# Side-chain edits at a nanobody–protein interface

The target was a PD-(D/E)XK endonuclease-like domain-containing protein from Peptostreptococcus.

Target sequence: MIEKEILDYRLDKLIFSQNMLSAWKRSKKEFIDKYIRHIFWSDDSQLDRDYEQNMSYGRDFHLMCQRIFLGIDPIRSTSDYDKDLDRVKKIYRLYKNRYGQDVIFLPEHRIELKDRIQATYDLLVKVYENGELIRLDIWDWKTERKKIEKNYAENKMQTRVYMYVCKESIGSDLDYENIRMYYYQPAIDRQVMVDYSEDRHAANRNIIYSIIGEIRNLKLEDLREEV

Starting nanobody (VHH), numbered sequentially along the chain: QVQLQESGGGLVQAGGSLRLSCAASGRTFSDLNMGWYRQAPGKERELVATIAVAGNTDYADSVRGRFTIARDNAKNTVYLQMNSLNPEDTAVYYCNAEEFNPRPFKVTNYWGQGTQVTVSS

All structures and binding outcomes described here were predicted by a computer model, and none was measured.

## The CDR loops and the target helix

The first trial, T57I in CDR2 of the nanobody, was predicted to stabilize the complex. Neither threonine nor the more hydrophobic isoleucine made a persistent contact with the target. Elsewhere, the salt bridges from binder D31 to target R98 and from binder E98 to target R93 disappeared, so the contacts did not explain the gain. T57I was carried into the parent sequence, the best design so far, on which each new edit was made and against which it was judged.

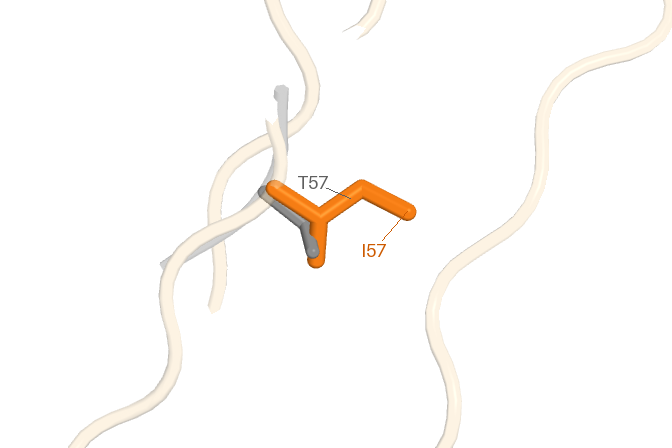
The T57I site, with the old side chain in gray and the new one in orange; target residues, blue in the close-ups, are too distant to appear here. Only one of the repeated predictions is pictured each time, with dashes for its possible hydrogen bonds; the text goes by what most predictions agree on, which may be fewer bonds.

D31Q, in CDR1, left predicted affinity essentially unchanged. The aspartate had no lasting target contact in this parent sequence, and the neutral glutamine only grazed target R98. The salt bridge between binder E98 and target R93 returned without a net benefit, suggesting that this pairing contributed little. The edit was not kept.

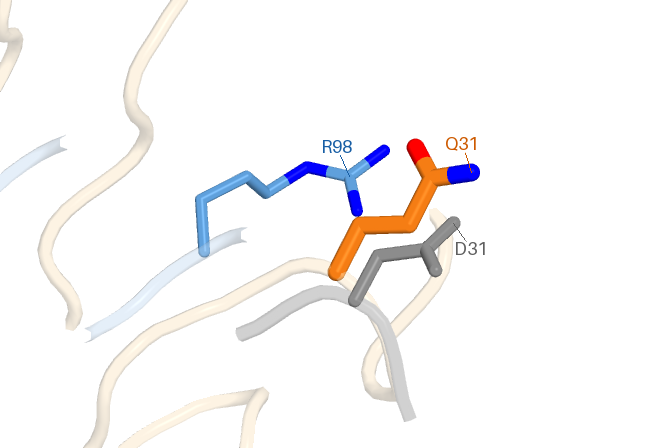
D31Q in the binder, shown with target R98.

With N33Y, also in CDR1, predicted affinity fell sharply. The asparagine had made only glancing contact with N97 on the target helix, and the tyrosine variant could not be placed reliably on the target. A large aromatic ring may not fit the space beside the helix, although no dependable structure was available to confirm this. N33 was retained.

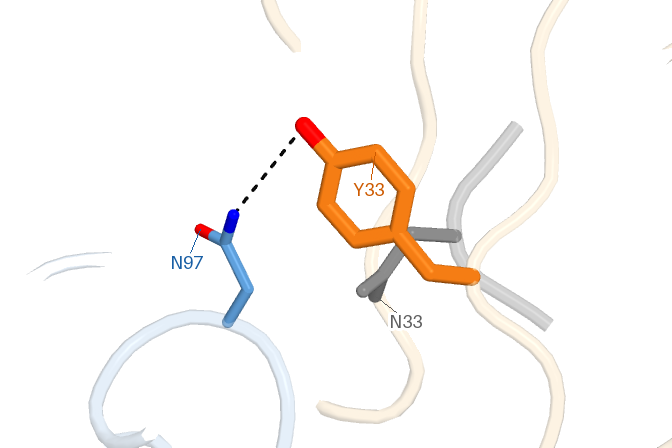
N33Y in the binder, shown with target N97.

The CDR3 edit F100G was predicted to destabilize the complex severely. Phenylalanine had rested against L94 and R98, which lie a turn apart on the target helix, whereas the glycine variant had no well-defined binding mode. Removing the side chain probably cost nonpolar contact with the helix and may also have made the loop more flexible. The edit was discarded.

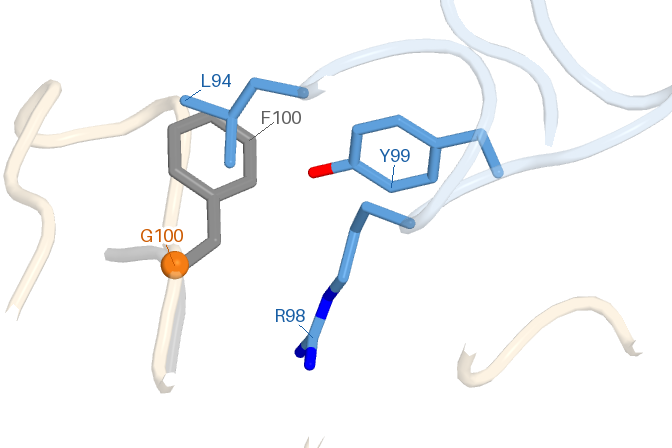
Binder edit F100G beside target L94, R98 and Y99.

A52I, in CDR2, caused a large fall in predicted affinity. The alanine had sat against target N97, and with isoleucine the position of the nanobody became uncertain. Alanine's methyl group lets a loop approach a helix closely, so a plausible inference is that the bulkier, branched side chain prevented that approach. The parent sequence kept A52.

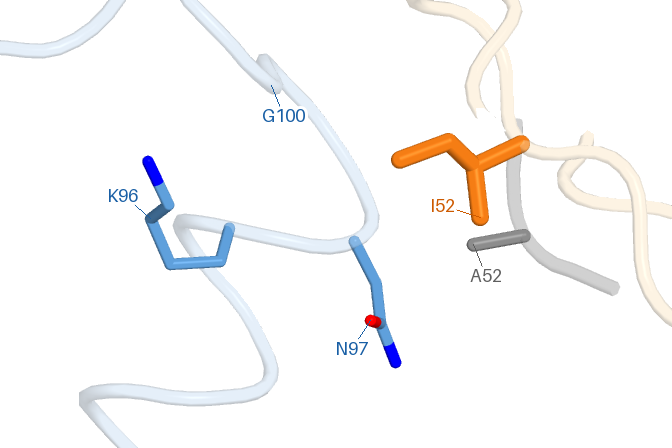
Binder edit A52I beside target K96, N97 and G100.

## The target strands and the adjoining helix

Predicted affinity rose with P102I in CDR3. Proline had lain against target R135, with its backbone hydrogen-bonded to target R180 and Y182, all strand residues. Isoleucine preserved the R135 contact and the bond to Y182, but not the bond to R180. Binder R103 also stopped packing against target R180, while binder F100 gained contact with target Y99 and binder D31 recovered its salt bridge to target R98.

Replacing proline frees the backbone from the constraint of its ring, and isoleucine still offers a compact nonpolar surface to the aliphatic stem of an arginine. The benefit may therefore have come partly from the loop settling differently on the target. P102I joined T57I in the parent sequence.

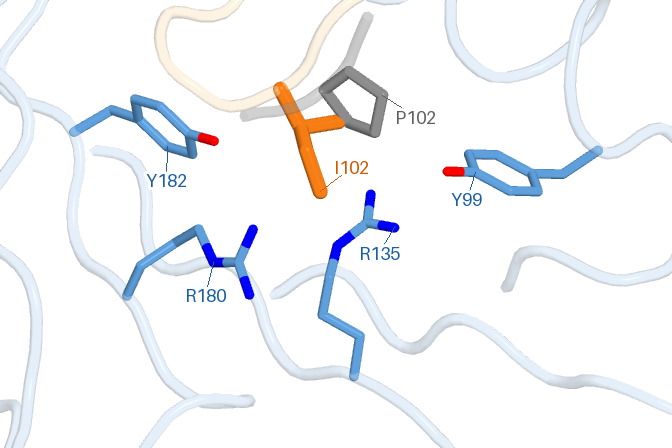
P102I in the binder, with target Y99, R135, R180 and Y182.

In CDR1, N33D was predicted to destabilize the complex. Like asparagine, aspartate only brushed target N97, but the contact between binder F100 and target Y99 was lost. Because the two side chains are nearly the same size, the penalty more likely reflected the new negative charge or the loss of the amide's hydrogen-bond donor. Together with N33Y, this suggested that a residue can matter despite little direct contact with the target. Asparagine stayed in place.

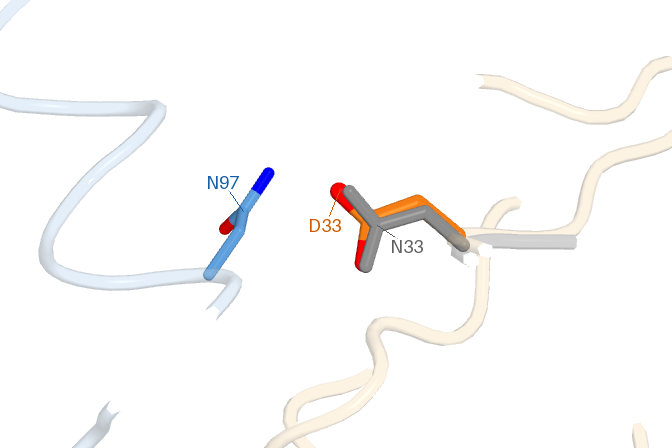
Binder edit N33D next to target N97.

The CDR3 edit I102W lowered predicted affinity steeply. Tryptophan maintained the contact with target R135 and the backbone hydrogen bond to Y182. It also reached target Y95 and Y99 and formed a hydrogen bond with the latter, while binder F100 lost its own contact with Y99. The added contacts did not account for the fall, though the large indole may have crowded the site and disturbed the neighboring part of the loop. I102 was retained.

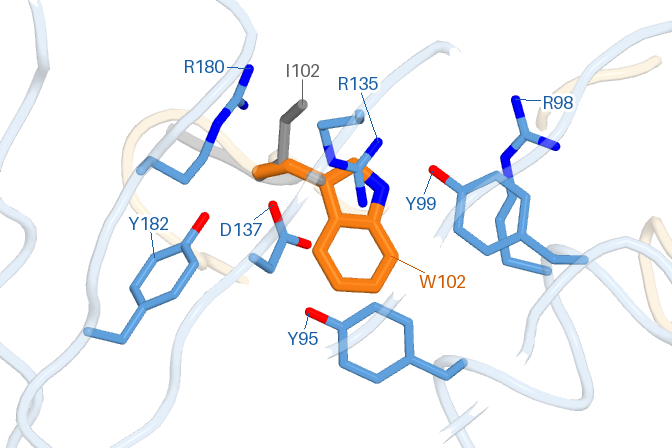
Binder edit I102W among target Y95, R98, Y99, R135, D137, R180 and Y182.

## The hydrophobic patch and its surroundings

F105Q, further along CDR3, was predicted to destabilize the complex greatly. The phenylalanine ring had occupied a hydrophobic patch formed by target I91, L94 and Y95 from the helix and W139 and Y182 from the strands, while its backbone hydrogen-bonded to target Q191. No reliable arrangement of the complex emerged with glutamine. A polar amide was probably a poor substitute among these aliphatic and aromatic side chains, where it would shed water with little compensation. The edit was dropped.

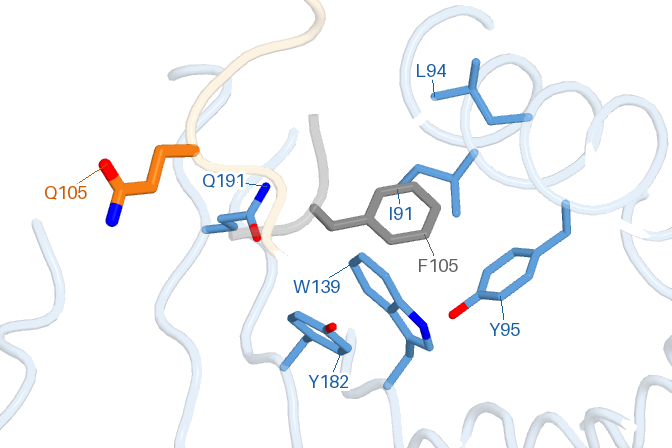
F105Q, with the variant overlaid on the parent's pose, alongside target I91, L94, Y95, W139, Y182 and Q191.

Predicted affinity fell when the CDR3 edit F100W was made. In this parent sequence, phenylalanine contacted target L94, R98 and Y99, and tryptophan kept these while extending to Y95. Covering more of the helix thus brought no advantage. Read alongside F100G, the result suggested that this position needed a nonpolar side chain but accommodated extra bulk poorly. The parent sequence was unchanged.

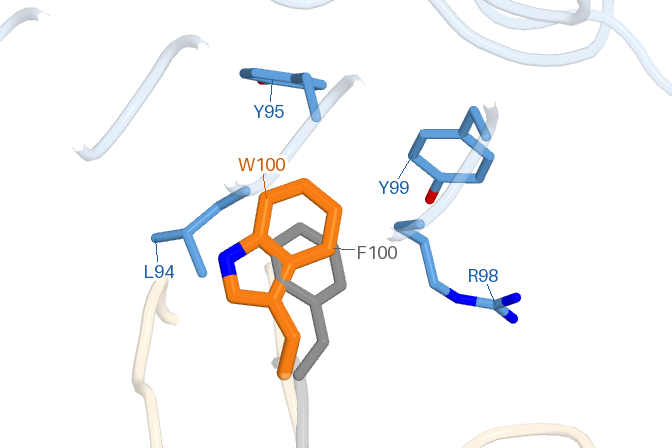
F100W in the binder, with target L94, Y95, R98 and Y99.

F105L made no appreciable difference to predicted affinity. Leucine held on to target Y95 and W139 and preserved the backbone hydrogen bond to Q191, but lacked the ring's contacts with I91, L94 and Y182. The contrast with glutamine implied that hydrophobic contact with Y95 and W139 mattered more than aromaticity or full coverage of the patch. With no gain from the edit, F105 remained.

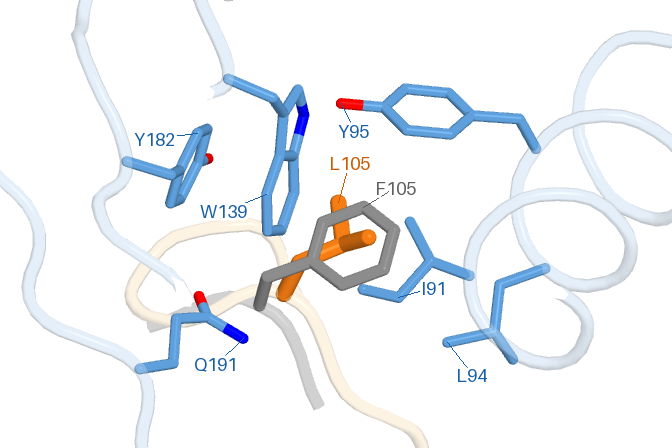
Binder edit F105L among target I91, L94, Y95, W139, Y182 and Q191.

Back in CDR2, A52Q was predicted to destabilize the complex strongly. Where alanine had fitted against target N97, the glutamine variant gave no trustworthy bound structure. A polar, flexible replacement had now fared much like the nonpolar, branched isoleucine, which pointed to size as the likely shared problem. Alanine was again retained.

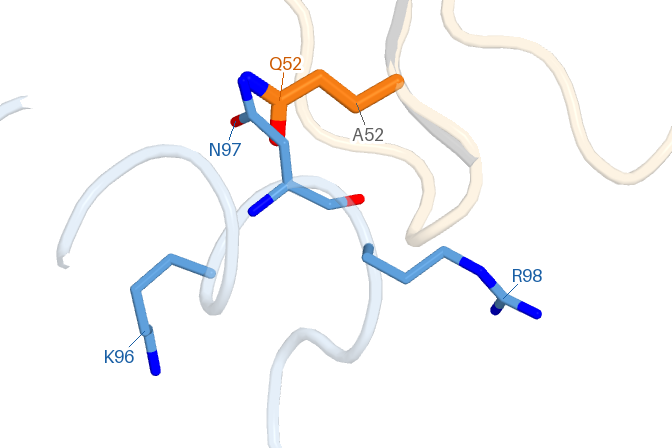
A52Q, with the variant superimposed on the parent's pose, near target K96, N97 and R98.

A large drop in predicted affinity followed F105R in CDR3. Phenylalanine had spanned the hydrophobic patch between the target's helix and strands, but the model could not settle on a placement for the arginine variant. Burying a charged group without an acidic partner is costly, and this would fit a site that accepted phenylalanine and leucine but not glutamine. The edit was not carried forward.

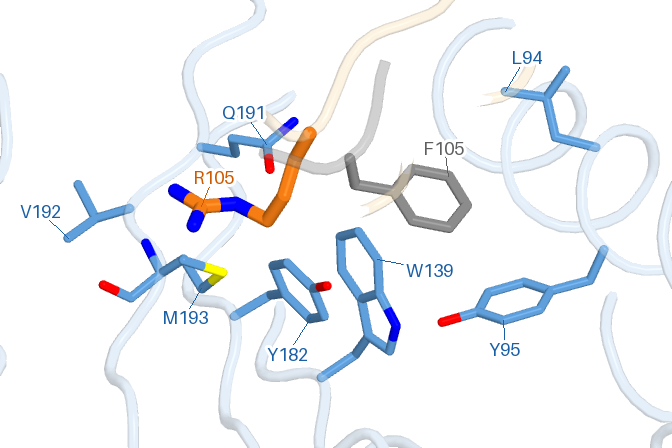
F105R, with the variant overlaid on the parent's pose, alongside target L94, Y95, W139, Y182, Q191, V192 and M193.

The nearby CDR3 edit R103W was predicted to destabilize the complex. Arginine had formed a salt bridge with target D195 and lain against M193, although it also sat close to the positive charge of target R180. Tryptophan removed that like-charge pairing and packed against R180 and M193, but gave up the salt bridge. Binder F100 also lost contact with target Y99. The attraction to D195 may have been worth more than relief from the repulsion, and R103 was kept.

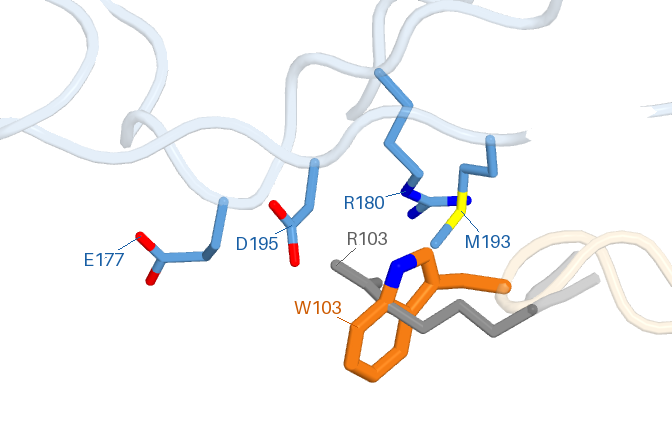
R103W in the binder, with target E177, R180, M193 and D195.

## The helix face from K90 to Y99

With V53L in CDR2, predicted affinity fell substantially. Valine and leucine both rested against target R98, but the hydrogen bond from binder N56 to target N97 was lost in the variant. Leucine is longer and branches further from the backbone, so it may have shifted CDR2 enough to break that bond. As at position 52, the loop appeared to have little room for a larger residue. V53 stayed in the parent sequence.

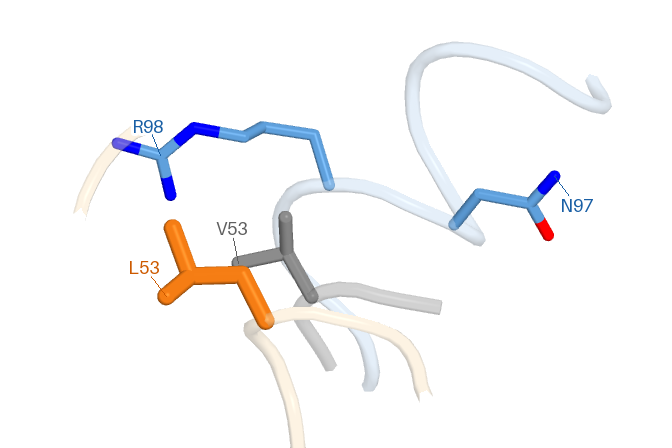
Binder edit V53L beside target N97 and R98.

V107Y, in CDR3, was predicted to destabilize the complex by a wide margin. Valine had contacted target L94, and tyrosine kept this contact while also reaching K90. No lost interaction explained the outcome. One possibility is that the long, rigid side chain fitted awkwardly where a compact one had sufficed. The edit was set aside.

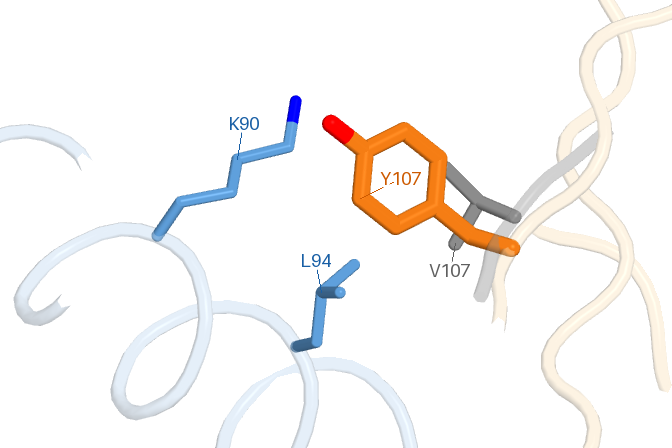
V107Y in the binder, shown with target K90 and L94.

With F100L in CDR3, predicted affinity rose sharply. Leucine retained the contacts with target L94 and R98 and gave up the one with Y99, while binder A54 in CDR2 came to rest against target N97. The smaller, still hydrophobic side chain may have let the nanobody sit more snugly on the helix. That reading also fitted the other variants at this position, since glycine offered no side chain to pack and tryptophan added bulk. F100L was adopted.

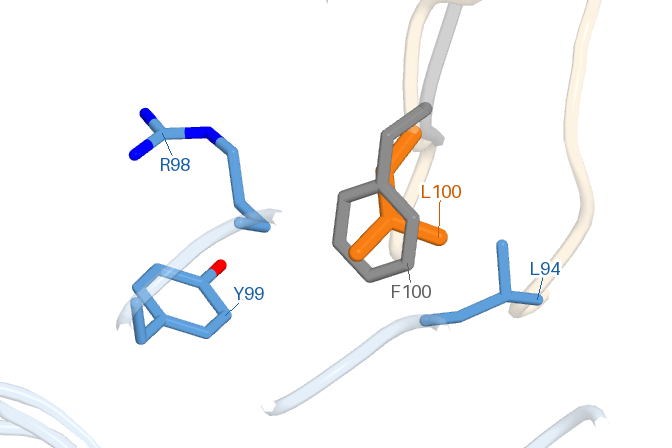
Binder edit F100L beside target L94, R98 and Y99.

## The interface as a whole

The best design overall combined T57I, F100L and P102I. Its predicted affinity was far above that of the starting nanobody, and its interface was modelled with confidence.

Final sequence: QVQLQESGGGLVQAGGSLRLSCAASGRTFSDLNMGWYRQAPGKERELVATIAVAGNIDYADSVRGRFTIARDNAKNTVYLQMNSLNPEDTAVYYCNAEELNIRPFKVTNYWGQGTQVTVSS

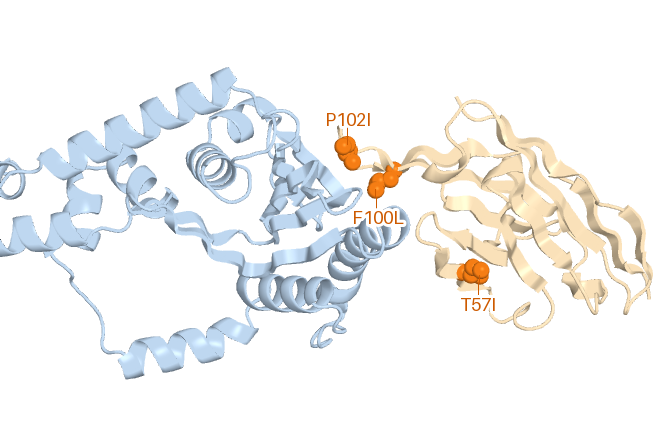
The whole final complex, with the target in pale blue, the binder in pale orange and the side chains that differ from the start as orange spheres.

The predictions favored a binder whose CDR3 laid moderately sized hydrophobic side chains across the target's helix and adjoining strands. Leucine was the best residue tried at binder position 100, against target L94 and R98, and isoleucine the best at 102, against target R135. Position 105 needed a hydrophobic residue against target Y95 and W139, with phenylalanine and leucine about equal. Valine was preferred to tyrosine at 107, and arginine, paired with target D195, to tryptophan at 103.

Around target N97 and R98, the predictions favored a compact CDR2 that kept A52 and V53, with the A54 backbone and N56 hydrogen-bonded to target N97. In CDR1, asparagine was preferred at 33, while position 31 accepted glutamine in a parent sequence that lacked its salt bridge. Isoleucine at binder position 57 helped without any persistent target contact.

The changes to avoid, according to these predictions, were polar or charged residues at binder position 105, glycine at 100, aspartate or tyrosine at 33, and larger side chains at 52 and 53. Large aromatic replacements at 100, 102 and 107 were also disfavored: each touched more of the target, yet each lowered predicted affinity.